The target is a (2Fe-2S)-binding protein.

Target sequence: MGNFIKAGKSVEFQDGAMKKVPVKGREILVARVEGNYYAADNRCPHMGGDLSLGKLEGTIVTCPRHSSRFDLKDGKLIRWMKGSGLFYTVGKVLKSPRPLPVCNVKVEGDDVLVEI

Starting antibody Fv, numbered sequentially along each chain: VH: EVQLQESGPSLVKPSQTLSLTCSVTGDSISSQWWSWIRKFPGNKLEYMGYIDLSGSADYHPSLKSRISITRDTSKNQHYLQLSSVTTEDTATYYCANLNRQYWGEGTLVTVSA VL: DIVLTQSPATLSVTPGDSVSLSCRASQSIDKFLHWYQQKSHESPRLLIKYASTLHSGIPSRFSGSGSGTDFTLSINSVETEDFGMYFCQQPEDDPYTFGGGTKLEIK

All structures and binding effects described here are computed predictions, and none has been measured.

## Variant 1: CDR-H3 and CDR-L3

With VH R100N and VL D94L, the modelled interface deteriorates sharply. VH R100 originally hydrogen-bonds to the backbone of target D15, and VL D94 forms salt bridges with target R69, R79 and K82. Leucine cannot pair with these charges, a plausible cost, but the variant has no reliable pose to inspect. The starting design remains the template.

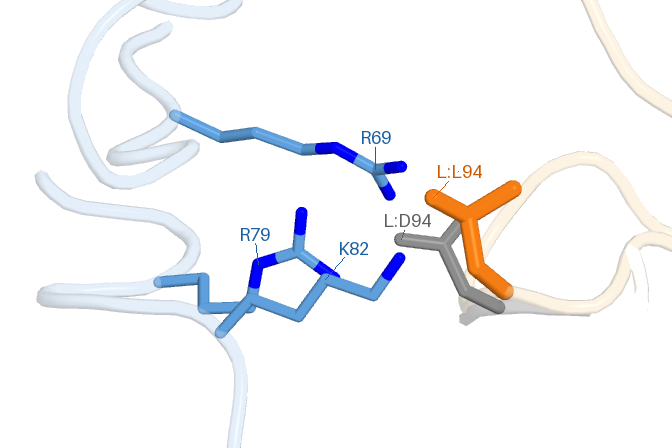
VL D94L overlaid on the template's pose near target R69, R79 and K82, with the old side chain gray, the new orange and the target blue. Dashes in these pictures mark polar contacts in a single prediction; the text follows the consensus of the predictions, so the two can differ.

## Variant 2: CDR-L3

VL E92D and D93E are expected to reduce affinity greatly. In the template, the VL E92 backbone bonds to target R69, while VL D93 pairs with target R79. Charge is conserved, so side-chain reach may matter, although the variant cannot be placed with confidence.

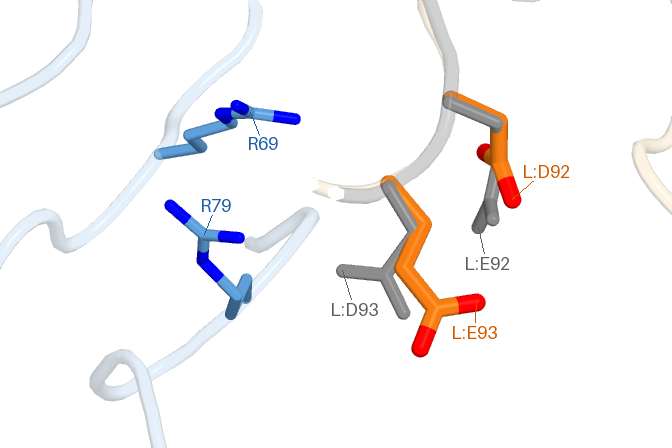
VL E92D and D93E overlaid on the template's pose near target R69 and R79.

## Variant 3: CDR-H1 and CDR-H2

The modelled interface deteriorates severely with VH S31D and S54D. VH S31 only grazes target A17, whereas VH S54 rests against target L53 and shares a backbone hydrogen bond with it. Charged groups may be poorly tolerated beside these nonpolar residues, but no dependable pose emerges.

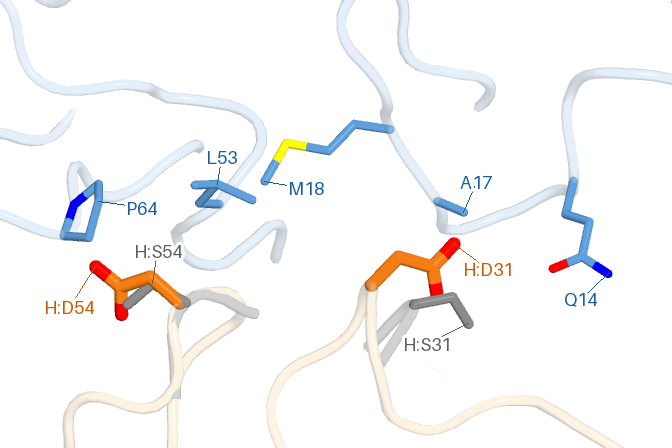
VH S31D and S54D overlaid on the template's pose near target Q14, A17 and L53.

## Variant 4: CDR-H1 and CDR-H2

Combining VH Q32Y with L53V is expected to enhance affinity. The glutamine bonds to the backbone of target G16; tyrosine bonds to that of D15 and lies across Q14 through A17, probably helped by its flat ring. Valine still contacts target L53, though backbone bonds to L53 and G54 are lost. Both changes enter the template.

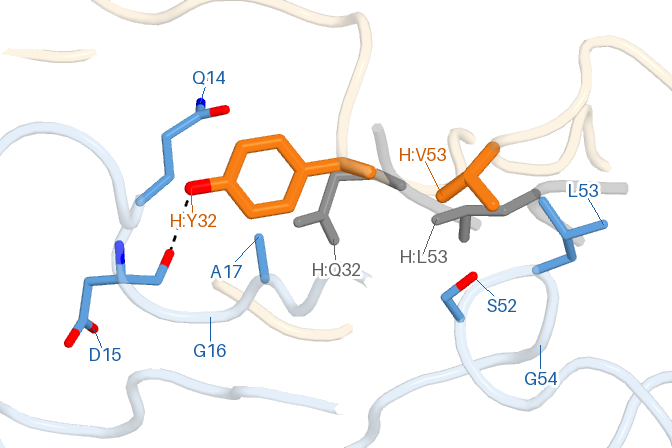
VH Q32Y and L53V beside target Q14–A17 and S52–G54.

## Variant 5: CDR-L2 and CDR-L3

VL Y50N with Y96N makes the modelled interface deteriorate drastically. VL Y50 bonds to the target E57 backbone and leans on I60, and VL Y96 bonds to target K55 and E57. Asparagine is polar but may be too short to substitute; the variant's pose is too uncertain to tell.

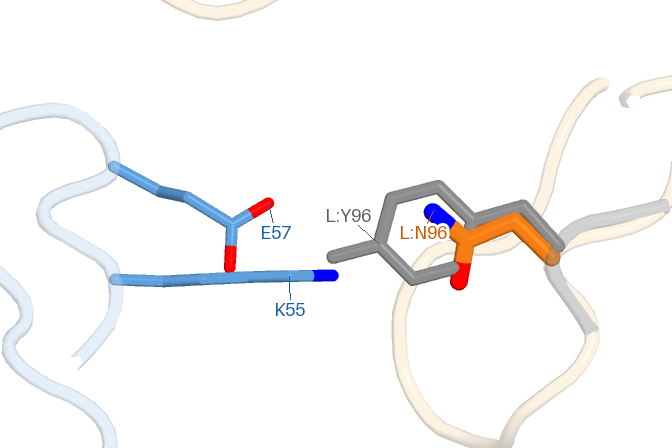
VL Y96N overlaid on the template's pose near target K55 and E57.

## Variant 6: CDR-H1 and CDR-L3

The modelled interface improves with VH S28D and VL P91S. Neither position alters its contacts: VH 28 skims target Q14, and the VL 91 backbone bonds to target R69. Nearby, VL E92 gains a salt bridge to R69, perhaps because removing proline relaxes the loop, while some VH contacts with target Q14 and D15 disappear. Both changes are carried forward.

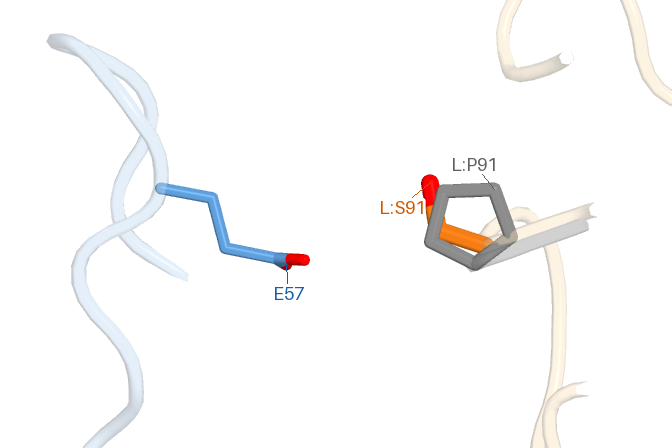
VL P91S beside target E57.

## Variant 7: CDR-H2 and CDR-H3

A large reduction in affinity is expected from VH Y50M and N99F. Methionine retains little of the tyrosine's contact with target K55. Phenylalanine still meets target E57 but cannot reproduce the asparagine's hydrogen bonds to the backbone of G16, L56 and G58. VH W33 also loses its bond to target L56, suggesting a wider disturbance.

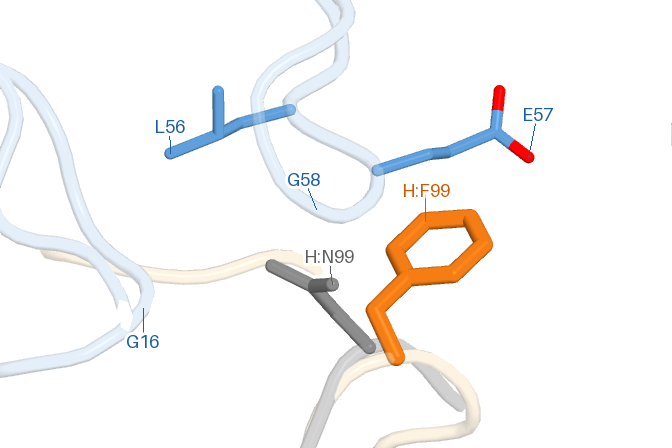
VH N99F among target G16, L56, E57 and G58.

## Variant 8: CDR-H1 and CDR-H2

VH S31A and Y50W leave predicted affinity essentially unchanged. Alanine gives up the serine's hydrogen bond to target Q14, while tryptophan lies against target K55 as tyrosine does. Either both changes are tolerated or their effects cancel, and the template stays as it is.

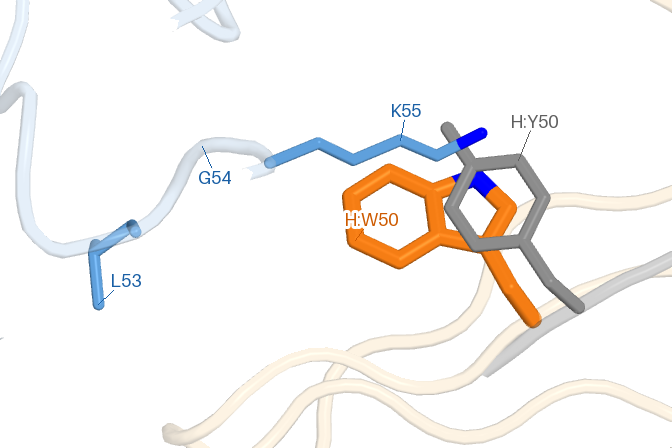
VH Y50W beside target L53, G54 and K55.

## Variant 9: CDR-H1 and CDR-L3

When VH D28L accompanies VL Y96S, the modelled interface deteriorates greatly. VH 28 remains at the fringe, near target Q14. Serine at VL 96 makes no lasting contact, so loss of the tyrosine's bonds to target K55 and E57 is the likelier cause. A hydroxyl apparently needs the reach of the ring.

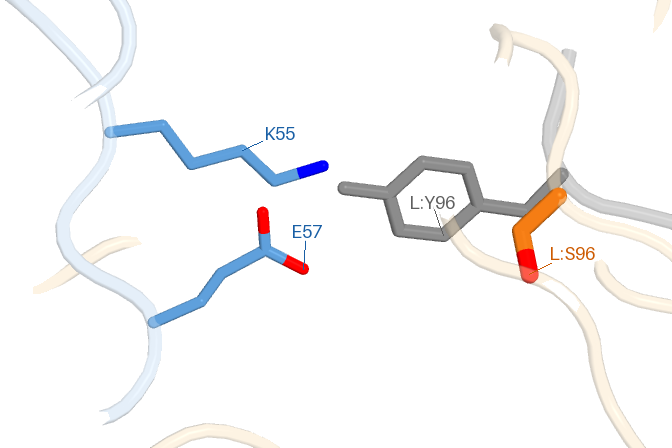
VL Y96S near target K55 and E57.

## Variant 10: CDR-H1

VH S31L and W33Y are expected to reduce affinity. Leucine trades a hydrogen bond to target Q14 for packing. Tyrosine preserves the tryptophan's contact with target K55 and E57 but loses its bond to the L56 backbone, which probably depends on the placement of the indole NH.

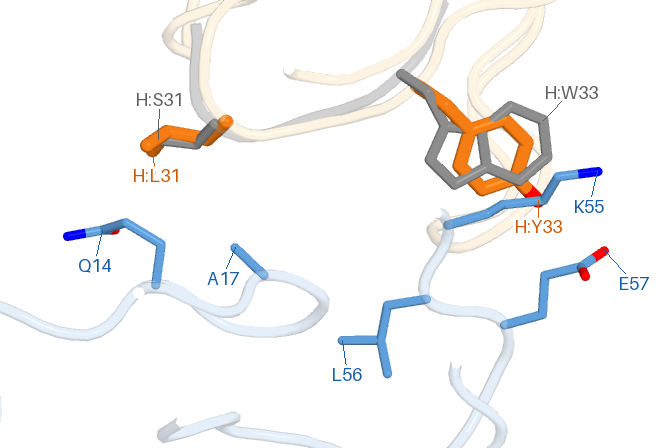
VH S31L and W33Y beside target Q14, A17 and K55–E57.

## Variant 11: CDR-H1 and CDR-L3

The modelled interface deteriorates with VH Y32Q and VL S91F. Glutamine again bonds to the target G16 backbone, surrendering the tyrosine's bond to D15 and its cover over G16 and A17. Phenylalanine keeps the backbone bond to target R69 and adds contact with E57. The result fits a preference for tyrosine at VH 32 without isolating it.

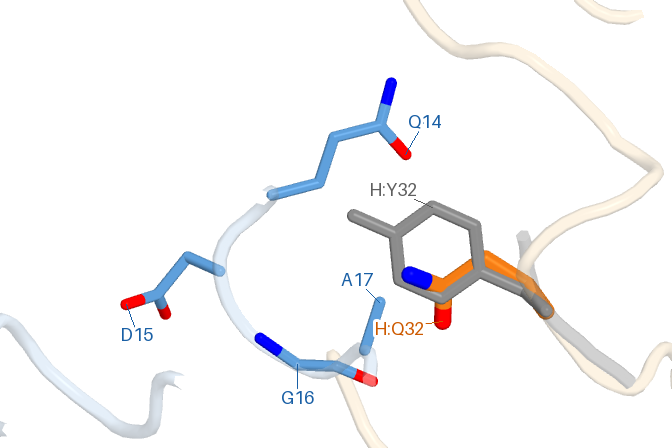
VH Y32Q beside target Q14–A17.

## Variant 12: CDR-H1, CDR-H2 and CDR-L3

Together, VH Y32H and S54N and VL S91N and Y96F are expected to reduce affinity substantially. Histidine still covers target G16 and A17, bonding to Q14 and G16 instead of D15. VH N54 gains packing against target L53, and VL N91 adds a bond to target E57. Phenylalanine, however, lacks the hydroxyl that bonds to target K55 and E57, and VL E92 loses its salt bridge to target R69. These losses may outweigh the gains.

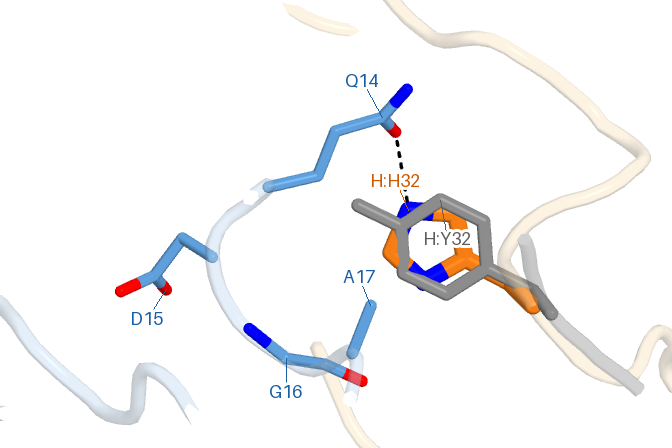
VH Y32H beside target Q14–A17.

## Variant 13: CDR-H1, CDR-H2 and CDR-L3

With VH W34Y, Y50W and D52N plus VL E92Q, the modelled interface improves. VH 34 has no persistent target contact in either form. VH W50 extends its packing from target K55 to G54, and VH N52, whose amide can donate a hydrogen bond where aspartate cannot, engages the target L53 backbone. VL Q92 forfeits salt bridges to target R69 and R79 but keeps its backbone bond to R79, and VL D93 switches from target K82 to R79. The credit cannot be divided, and all four changes join the template.

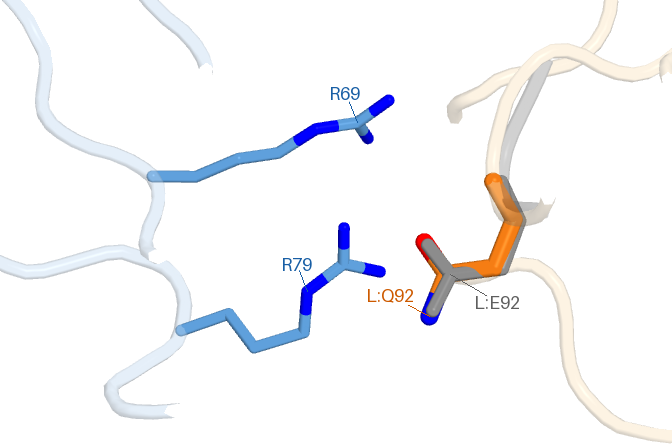
VL E92Q beside target R69 and R79.

## Variant 14: CDR-H1 and CDR-H2

Affinity is expected to fall with VH S31G and W50Y. Glycine, like serine, only brushes target Q14 and A17. Tyrosine contacts target K55 but not G54, and VL Y96 loses its packing against K55. The larger ring may suit this template better, though glycine's flexibility could also contribute.

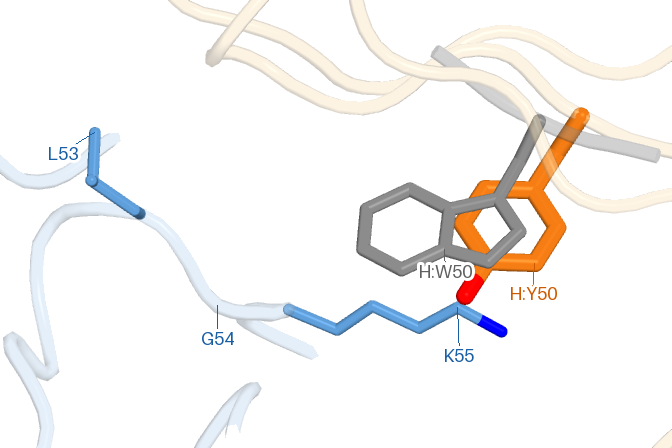
VH W50Y beside target L53, G54 and K55.

## Variant 15: CDR-H1 and CDR-L3

VH Y32R and VL D94G cause the modelled interface to deteriorate markedly. Arginine bonds to the backbone of target D15 and G16 but lacks the tyrosine's packing over G16 and A17. Glycine removes the salt bridge that VL D94 makes with target K55 in this template. Either loss could matter.

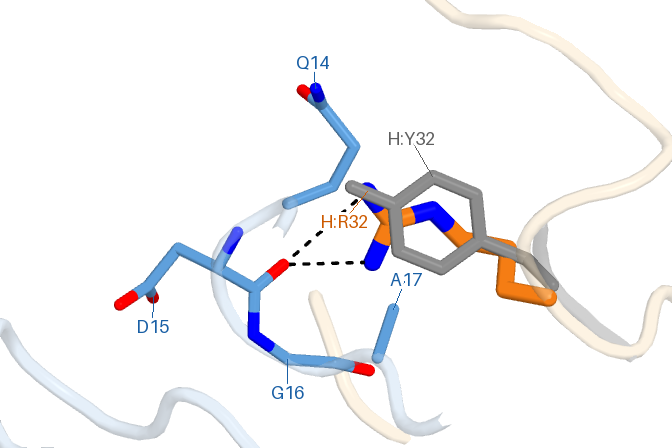
VH Y32R beside target Q14–A17.

## Variant 16: CDR-L2 and CDR-L3

The pair VL Y50M and Y96V is expected to reduce affinity. Both tyrosines' hydrogen bonds vanish, leaving only faint contact with target I60 and K55, respectively. VH W33 and N99 also stop packing against target E57. New bonds from VL S91 to target E57 and VL Q92 to target R69 apparently do not compensate.

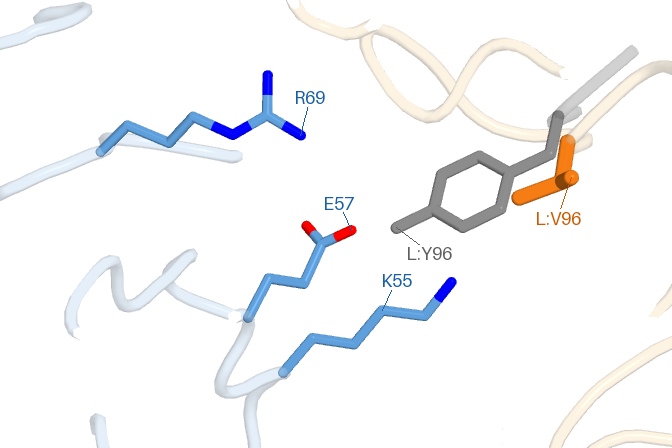
VL Y96V near target K55, E57 and R69.

## Variant 17: CDR-H1 and CDR-H2

Under VH S31Y and N52F, the modelled interface deteriorates. Tyrosine makes fuller contact with target Q14, and phenylalanine reaches target G54, K55 and P64. Yet the asparagine's bond to the target L53 backbone is gone, and VH W50 loses contact with G54. The added bulk may compete with existing packing.

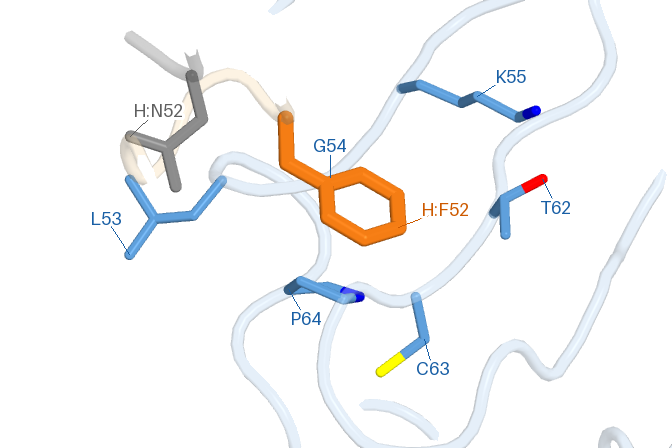
VH N52F near target L53–K55 and T62–P64.

## Variant 18: CDR-L2 and CDR-L3

The modelled interface is about as good with VL Y50F and S91N as without them. Phenylalanine loses the bond to the target E57 backbone but rests against E57 and I60, while asparagine adds a bond to E57. The VL 50 hydroxyl may be dispensable, or the new bond may offset its loss. Neither change is kept.

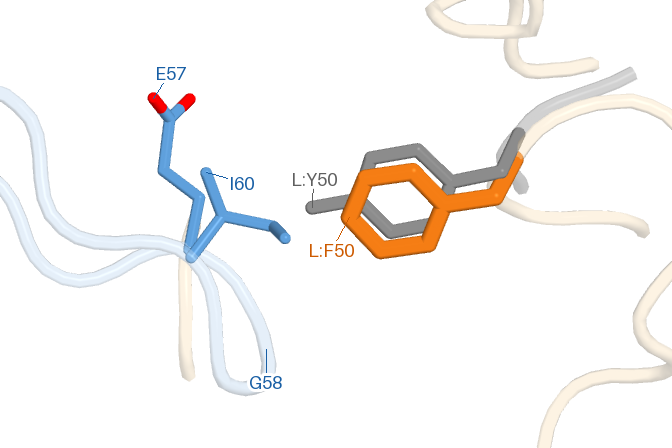
VL Y50F beside target E57, G58 and I60.

## The resulting design

Variant 13 is the best overall, with a confidently modelled interface and far higher expected affinity than the start. It carries VH S28D, Q32Y, W34Y, Y50W, D52N and L53V, with VL P91S and E92Q.

Final sequence: VH: EVQLQESGPSLVKPSQTLSLTCSVTGDDISSYWYSWIRKFPGNKLEYMGWINVSGSADYHPSLKSRISITRDTSKNQHYLQLSSVTTEDTATYYCANLNRQYWGEGTLVTVSA VL: DIVLTQSPATLSVTPGDSVSLSCRASQSIDKFLHWYQQKSHESPRLLIKYASTLHSGIPSRFSGSGSGTDFTLSINSVETEDFGMYFCQQSQDDPYTFGGGTKLEIK

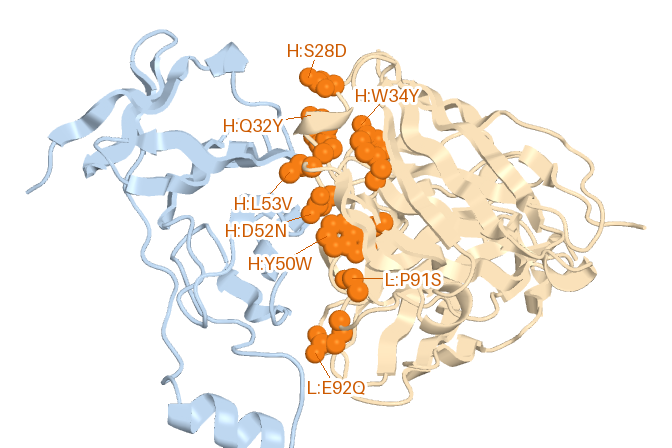
The final complex, with the target pale blue, the binder pale orange and side chains that differ from the start as orange spheres.

## What the target wants

The predictions favor aromatic side chains and well-placed hydrogen bonds around target K55–E57. Tryptophan at VH 33 and tyrosine at VL 96 provide both, while asparagine at VH 99 secures exposed target backbone. Tyrosine suits VH 32, over target D15–A17. Tryptophan at VH 50, asparagine at VH 52 and valine at VH 53 fit along target L53–K55, and aromatic rings at VL 32 and 50 meet target I60. Aspartates at VL 93 and 94 complement target R79 and K55, whereas VL 92 need not be charged.

The predictions disfavor replacing VL Y96, stripping the ring from VH 32 or VL 50, removing the VL 94 charge, and exchanging the amides at VH 52 or 99 for phenylalanine. Because every variant combines changes, these preferences for individual positions remain inferences.